# Side-chain swaps in a nanobody against a bacterial DnaJ domain-containing protein

Target, a bacterial DnaJ domain-containing protein: MEFEDLREALDVFSLTGKASLQEIKARHRALVKRHHPDAGGSENDRIREINAAYQILLAYCRDYRFSFSREEFLEQRPEERLRQQFAQDPIWGG

Starting nanobody, numbered sequentially along the chain: DVQLVESGGGLVQPGGSLRLSCAYSGSSYTRIAMDWYRQAPGKERELVAGIFFFRGSDADSTNYADSVKGRFTISRDSAKNTVYLQMNSLKPEDTAVYYCNAKLYSKYDRYEYWGQGTQVTVSS

This is the structural model for those sequences.
Amino acid sequence: MEFEDLREALDVFSLTGKASLQEIKARHRALVKRHHPDAGGSENDRIREINAAYQILLAYCRDYRFSFSREEFLEQRPEERLRQQFAQDPIWGG
Amino acid sequence: DVQLVESGGGLVQPGGSLRLSCAYSGSSYTRIAMDWYRQAPGKERELVAGIFFFRGSDADSTNYADSVKGRFTISRDSAKNTVYLQMNSLKPEDTAVYYCNAKLYSKYDRYEYWGQGTQVTVSS
């Protein structure tokens, strides 16, 4: 997989920021529903493009090397970052 | 600037097999649809099988006409820049000129190219 493939697949999905795997799957379902052949005819080039792009995104996610640092964990959990910030703040700490 | 070179056609008995090849060159595009169409005398050209892929990826999206599902398989070899149509359990109704079609997509443009065609004849 080259970066241009990933970038092109993100463009097909209109993804511009961070996204979870669940969000990617939901977007795939929505795109397939919108371009379903039953909705408008026999042409399905768009469905093929959507499905190929989806497989690229899934492959990227499958091989993603997660960081298990405290910093990354809190980056993914803004509410937990806020809770720990208040716990360390003398005014709001408990 | 894109060239499509078809091969693998010929005469075969009913129930036999053929493998068509379509070699492509000259493309730098990332989003690629490679399709096989066929046209029998007196009939309209019809889609037989298609494959959509991103050039640097192993991920493919394939589709087939109902009349060939389970008998034909489209695949590609990225190292050889070649798309294949494996045709098994051939019937006289499969007799046609088979054409390779390439569609190359960019964000703003689509280009389409056709091969010259290869004859497939299924006859006893």

Every structure and binding outcome described here is computed rather than measured.

## CDR2 and the target helices

The first mutant carries F52N in CDR2 of the binder, where the phenylalanine lies against target R48, E49 and A52. Predicted affinity stays about the same, and the starting design remains the parent sequence. Of those three partners, the asparagine keeps only R48. Elsewhere, binder R31 loses its salt bridges to target E8 and E49, while binder A59 and Y105 gain packing on target I56 and D45, respectively. The aromatic ring appears dispensable, perhaps because these gains offset the losses.

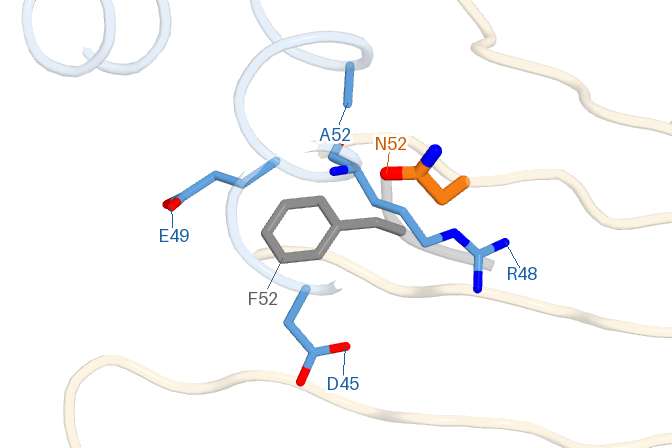
F52N beside target D45, R48, E49 and A52, with the old side chain in gray, the new one in orange and target residues in blue. These views use one predicted model apiece and draw its polar contacts as dashes; the text follows the consensus of the predictions, so the two can differ.

F54V/R55S changes adjacent CDR2 residues. Binder F54 rests on target D5, E8, A9, A52, A53 and I56, whereas binder R55 only grazes D5. Binding is expected to decrease relative to the parent sequence. The mutant cannot be placed reliably on the target. Valine may be too small to span both helices, although the effects of the two swaps cannot be separated.

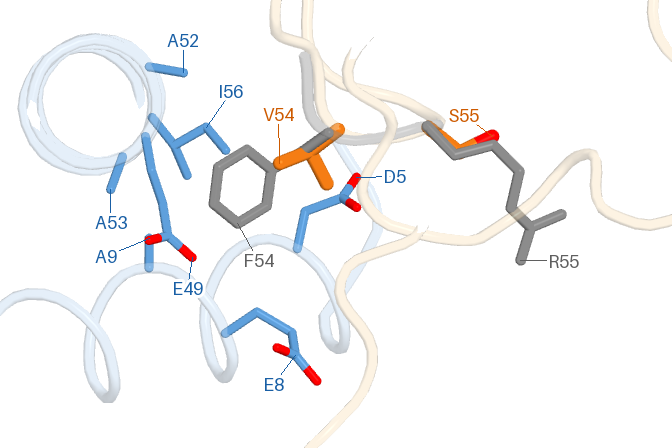
F54V/R55S laid onto the parent pose, with target D5, E8, A9, E49, A52, A53 and I56.

F54I replaces the same helix-bridging ring while leaving binder R55 intact. This mutant's predicted affinity sinks below that of the parent sequence. No dependable binding geometry emerges. Since isoleucine is also hydrophobic, the site probably favors the size and flat shape of phenylalanine.

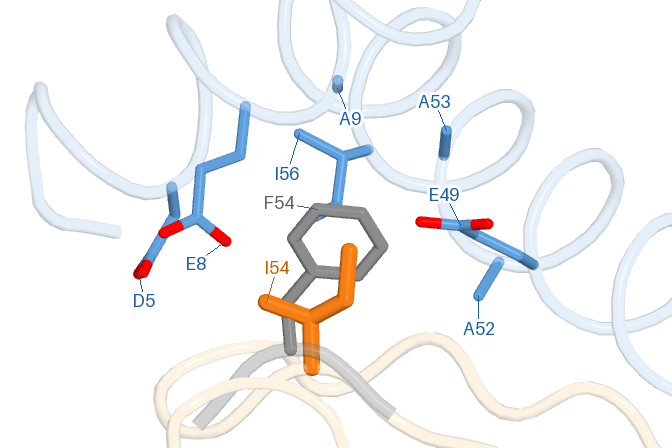
F54I among target D5, E8, A9, E49, A52, A53 and I56.

I51Y alters a CDR2 residue in only marginal contact with target R48. The sequence containing I51Y is predicted to bind more loosely. Its placement is uncertain, so contacts do not explain the result. The bulkier tyrosine may disturb the nanobody's own packing at the base of the loop.

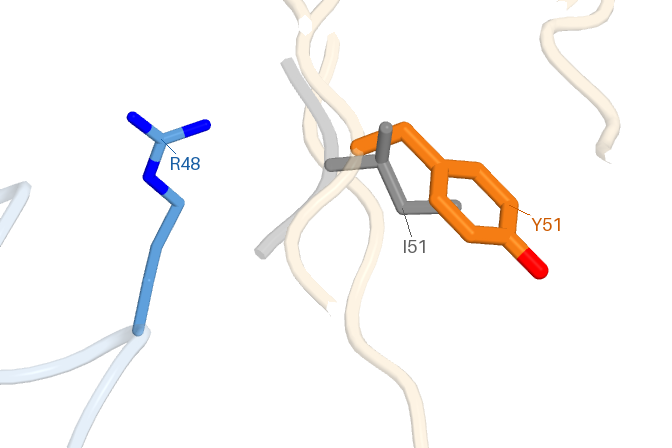
I51Y near target R48.

## CDR1 and the acidic surface

T30V lies in CDR1, where the threonine sits against target D5 and E8. The prediction is better binding, and this mutant becomes the parent sequence. Valine keeps both contacts, and binder G56 gains a backbone-to-backbone hydrogen bond with target M1. Exchanging a hydroxyl for a methyl preserves the branched shape and may suit the nonpolar stems of the acidic side chains.

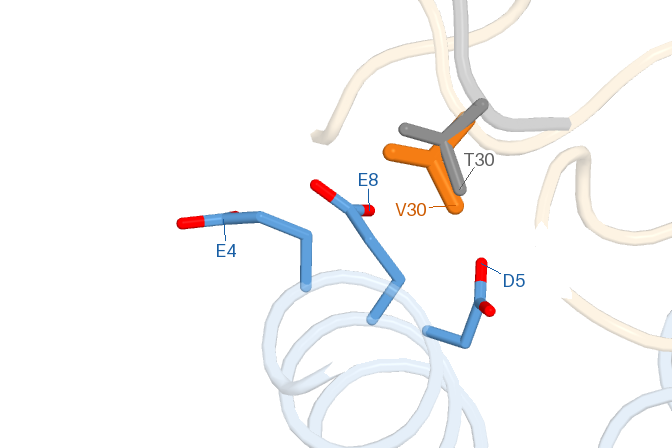
T30V with target E4, D5 and E8.

R31D reverses the charge of the next binder residue, which packs against target E8, V12 and E49 and forms salt bridges with E8, D11 and E49. Predicted affinity goes down sharply. The model finds no convincing arrangement of the complex, plausibly because the acidic cluster that accepted arginine repels aspartate.

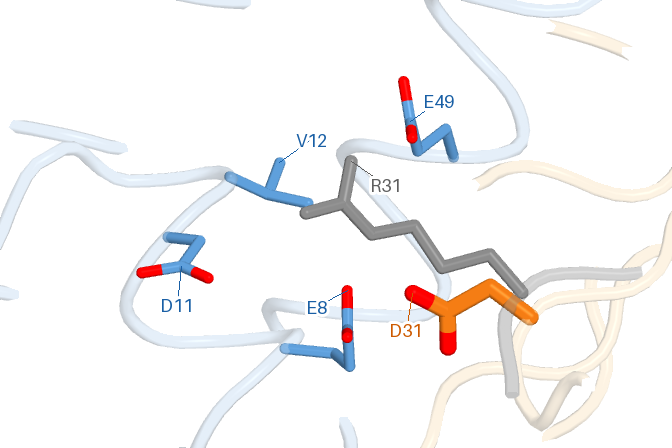
R31D superimposed on the parent pose, with target E8, D11, V12 and E49.

## CDR3 and the neighboring loop contacts

K103R changes a CDR3 lysine that just brushes target D45. Binding is expected to increase relative to the parent sequence, and the swap is carried forward with T30V. The arginine forms a salt bridge with D45, although it also lies near the positively charged target R48. Its longer reach and broad guanidinium group likely gain more from the pairing than they lose to repulsion.

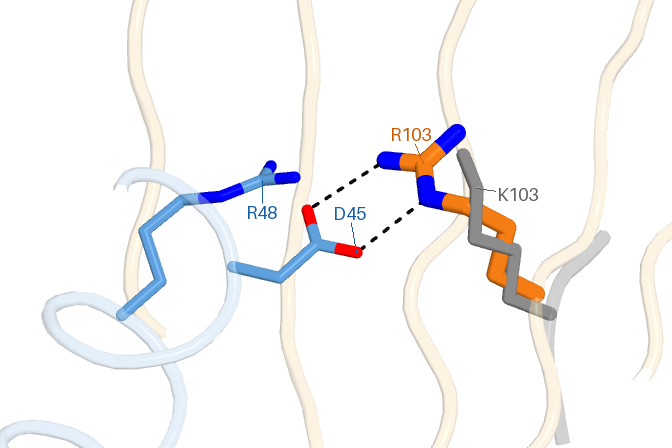
K103R with target D45 and R48.

R31H/F54Q replaces both the binder arginine paired with target E8 and E49 and the ring that spans the helices. Computed affinity falls far below that of the parent sequence, and the bound position is unresolved. Histidine is shorter than arginine and mostly uncharged, while glutamine brings a polar amide to a largely nonpolar patch. Either swap or both could be responsible.

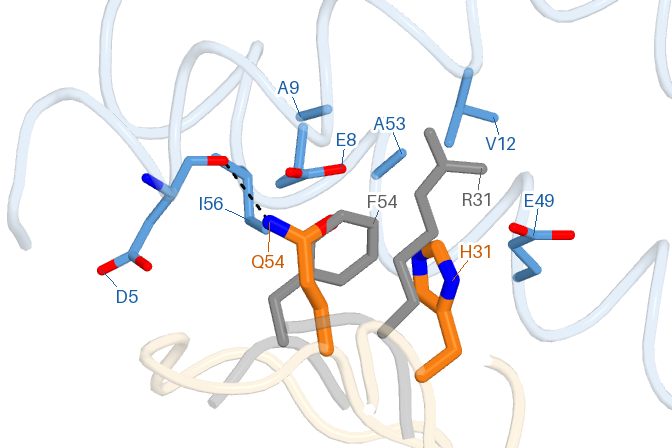
R31H/F54Q with target D5, E8, A9, V12, E49, A53 and I56.

M34I/K107H combines swaps in CDR1 and CDR3 at residues with no consistent target contact. The mutant is predicted to bind more loosely than the parent sequence. Binder I34 still makes no steady contact, while H107 packs against target D11 and hydrogen bonds to it. These added contacts do not account for the decline, and this mutant alone cannot assign it to either swap.

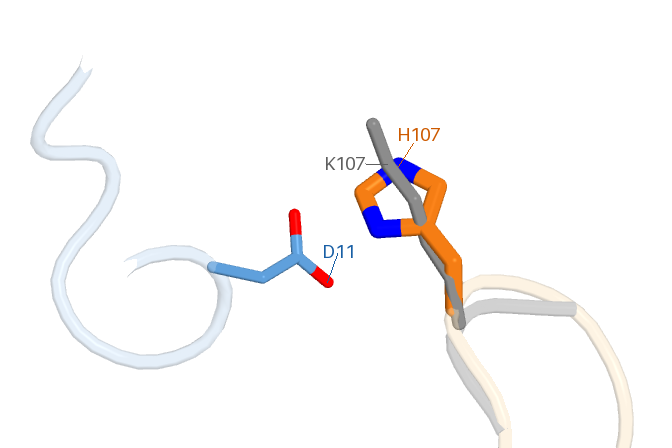
K107H beside target D11.

## Around target R48 and the patch between the helices

G50P places proline at the start of CDR2, where the glycine scarcely reaches target R48. The prediction is essentially no difference, so the parent sequence stands. Proline packs against R48, but that target residue loses its salt bridge with binder D35 and its packing with binder N63. The gain and losses may roughly cancel.

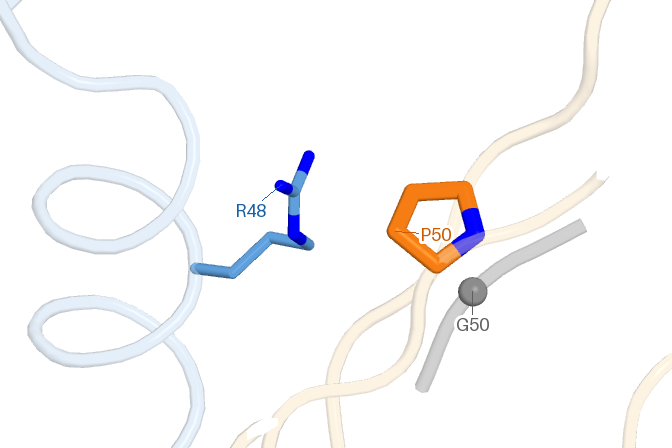
G50P next to target R48.

F54T puts a small polar residue in place of the binder ring that covers target D5, E8, A9, A52, A53 and I56. Predicted affinity drops steeply, and no trustworthy complex is obtained. Together with F54I, this suggests that the site needs a broad nonpolar surface, which threonine supplies even less well than isoleucine.

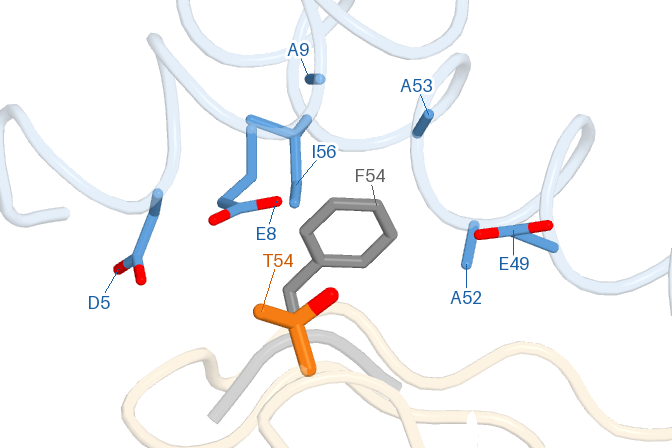
F54T among target D5, E8, A9, E49, A52, A53 and I56.

A33N enlarges a CDR1 alanine that lightly touches target D45 and R48. Binding is expected to weaken relative to the parent sequence. The asparagine contacts D45 and hydrogen bonds to R48, while binder Y105 loses its packing on target D45. The new bond may not repay the cost of crowding a neighbor and stripping water from the amide.

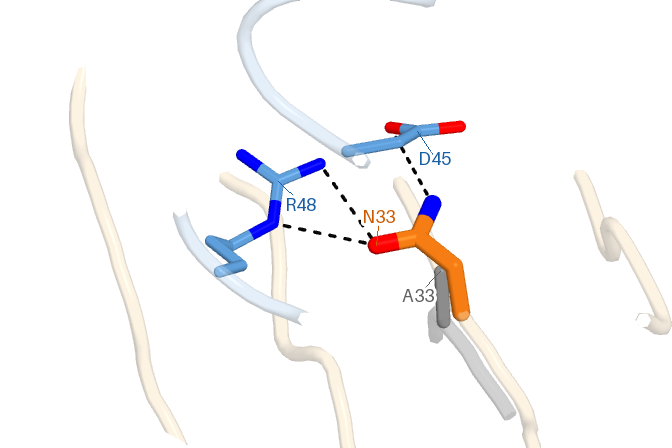
A33N with target D45 and R48.

F52K introduces a positive charge where the CDR2 phenylalanine now rests on target R48 and E49. Modelled affinity sinks far below that of the parent sequence, with no well-defined binding orientation. Because asparagine is tolerated here in the starting design, loss of the ring alone is an unlikely cause. Repulsion from target R48, or burial of the charge, fits both results better.

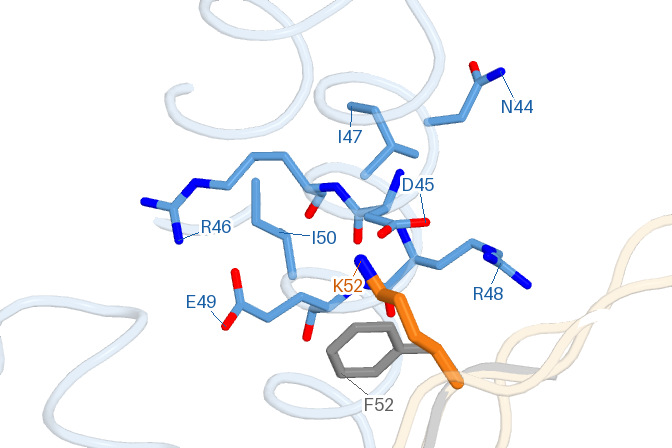
F52K overlaid on the parent pose, with target residues N44 through I50.

## The target's N terminus and the interface rim

S28T/G56Y changes a CDR1 serine with no stable target contact and a CDR2 glycine whose backbone hydrogen bonds to target D5. The sequence containing both swaps is predicted to bind more tightly and becomes the parent sequence. Binder Y56 keeps that bond, packs against target E2 and D5, and makes a backbone-to-backbone hydrogen bond with target M1. Binder S57, A59 and K107 gain packing on target M1, I56 and D11, respectively. Binder T28 makes no lasting contact, so added coverage by the tyrosine is a plausible explanation, but neither swap is tested alone.

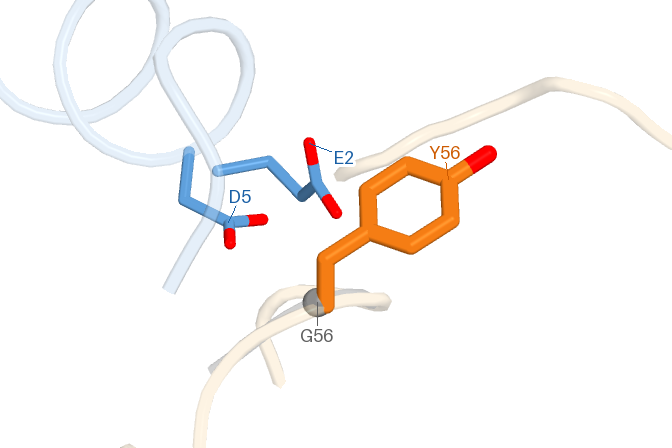
G56Y with target E2 and D5.

M34I is next made by itself, at a CDR1 position that does not steadily engage the target. The prediction is little or no difference, and the swap is not kept. Isoleucine gains no contact, while target D11 loses its salt bridges with binder R31 and K107 and its packing with the latter. This neutral result points to K107H as the likelier liability in M34I/K107H, although the parent sequence has since changed.

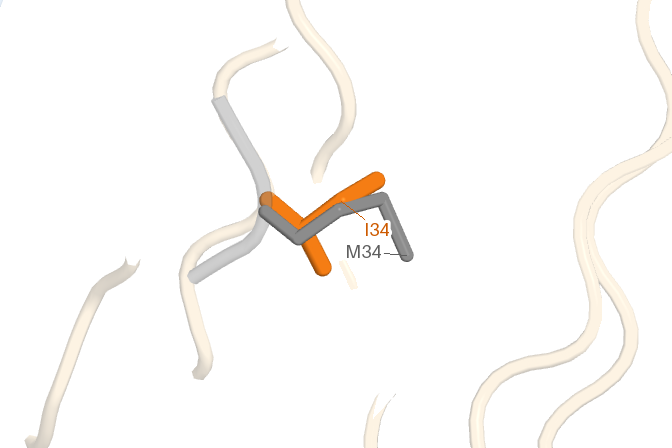
M34I, with no target residue close enough to be drawn.

Y111E replaces a CDR3 tyrosine that lacks persistent target contacts. Predicted affinity stays about the same, and the parent sequence is retained. The glutamate likewise finds no regular partner. Binder S57 loses its packing on target M1 and binder K107 its salt bridge with target D11, suggesting that neither contact is decisive.

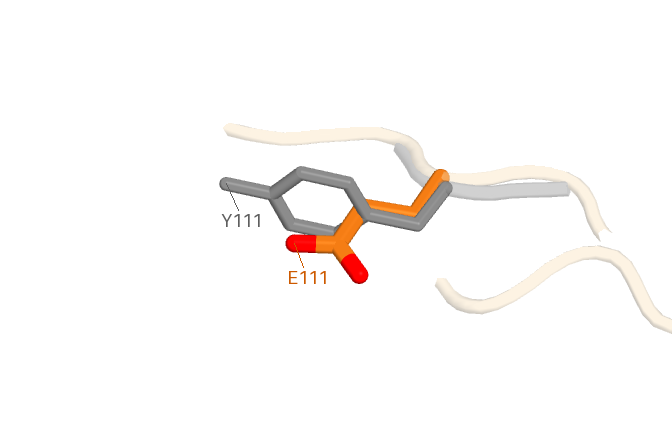
Y111E, with no target residue near enough to show.

## The assembled interface

The best design overall carries S28T/T30V/G56Y/K103R: DVQLVESGGGLVQPGGSLRLSCAYSGSTYVRIAMDWYRQAPGKERELVAGIFFFRYSDADSTNYADSVKGRFTISRDSAKNTVYLQMNSLKPEDTAVYYCNARLYSKYDRYEYWGQGTQVTVSS

It is predicted to bind far better than the starting nanobody, and its interface is modelled with moderate confidence.

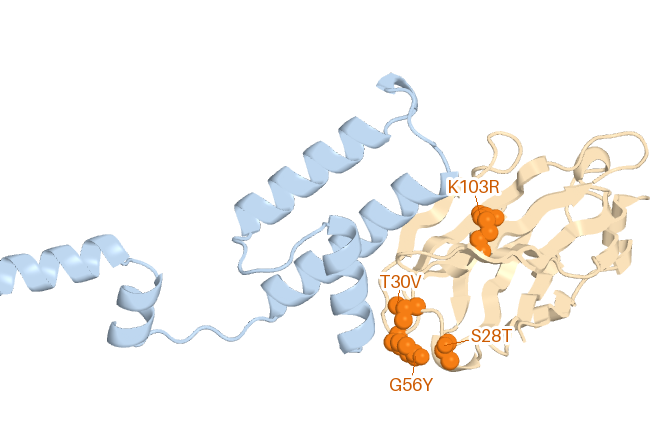
The final complex, with the target in pale blue, the binder in pale orange and the side chains of S28T/T30V/G56Y/K103R as orange spheres.

The predictions favor a binder built around two anchors: phenylalanine at position 54, spanning the helices over target A9, A52, A53 and I56, and arginine at position 31, facing target E8, D11 and E49. Around them, they favor arginine at binder position 103 to reach target D45 and a small nonpolar valine at position 30 against target D5 and E8. Tyrosine at binder position 56, covering the target's N terminus, is favored in combination with T28.

Binder position 52 accepts phenylalanine or neutral asparagine, while positions 33 and 51 fare better as alanine and isoleucine than with the larger residues tried. The predictions argue against negative charge at binder position 31, positive charge at 52 and smaller, nonaromatic side chains at 54. They also caution against valuing a new hydrogen bond without considering the packing it may displace.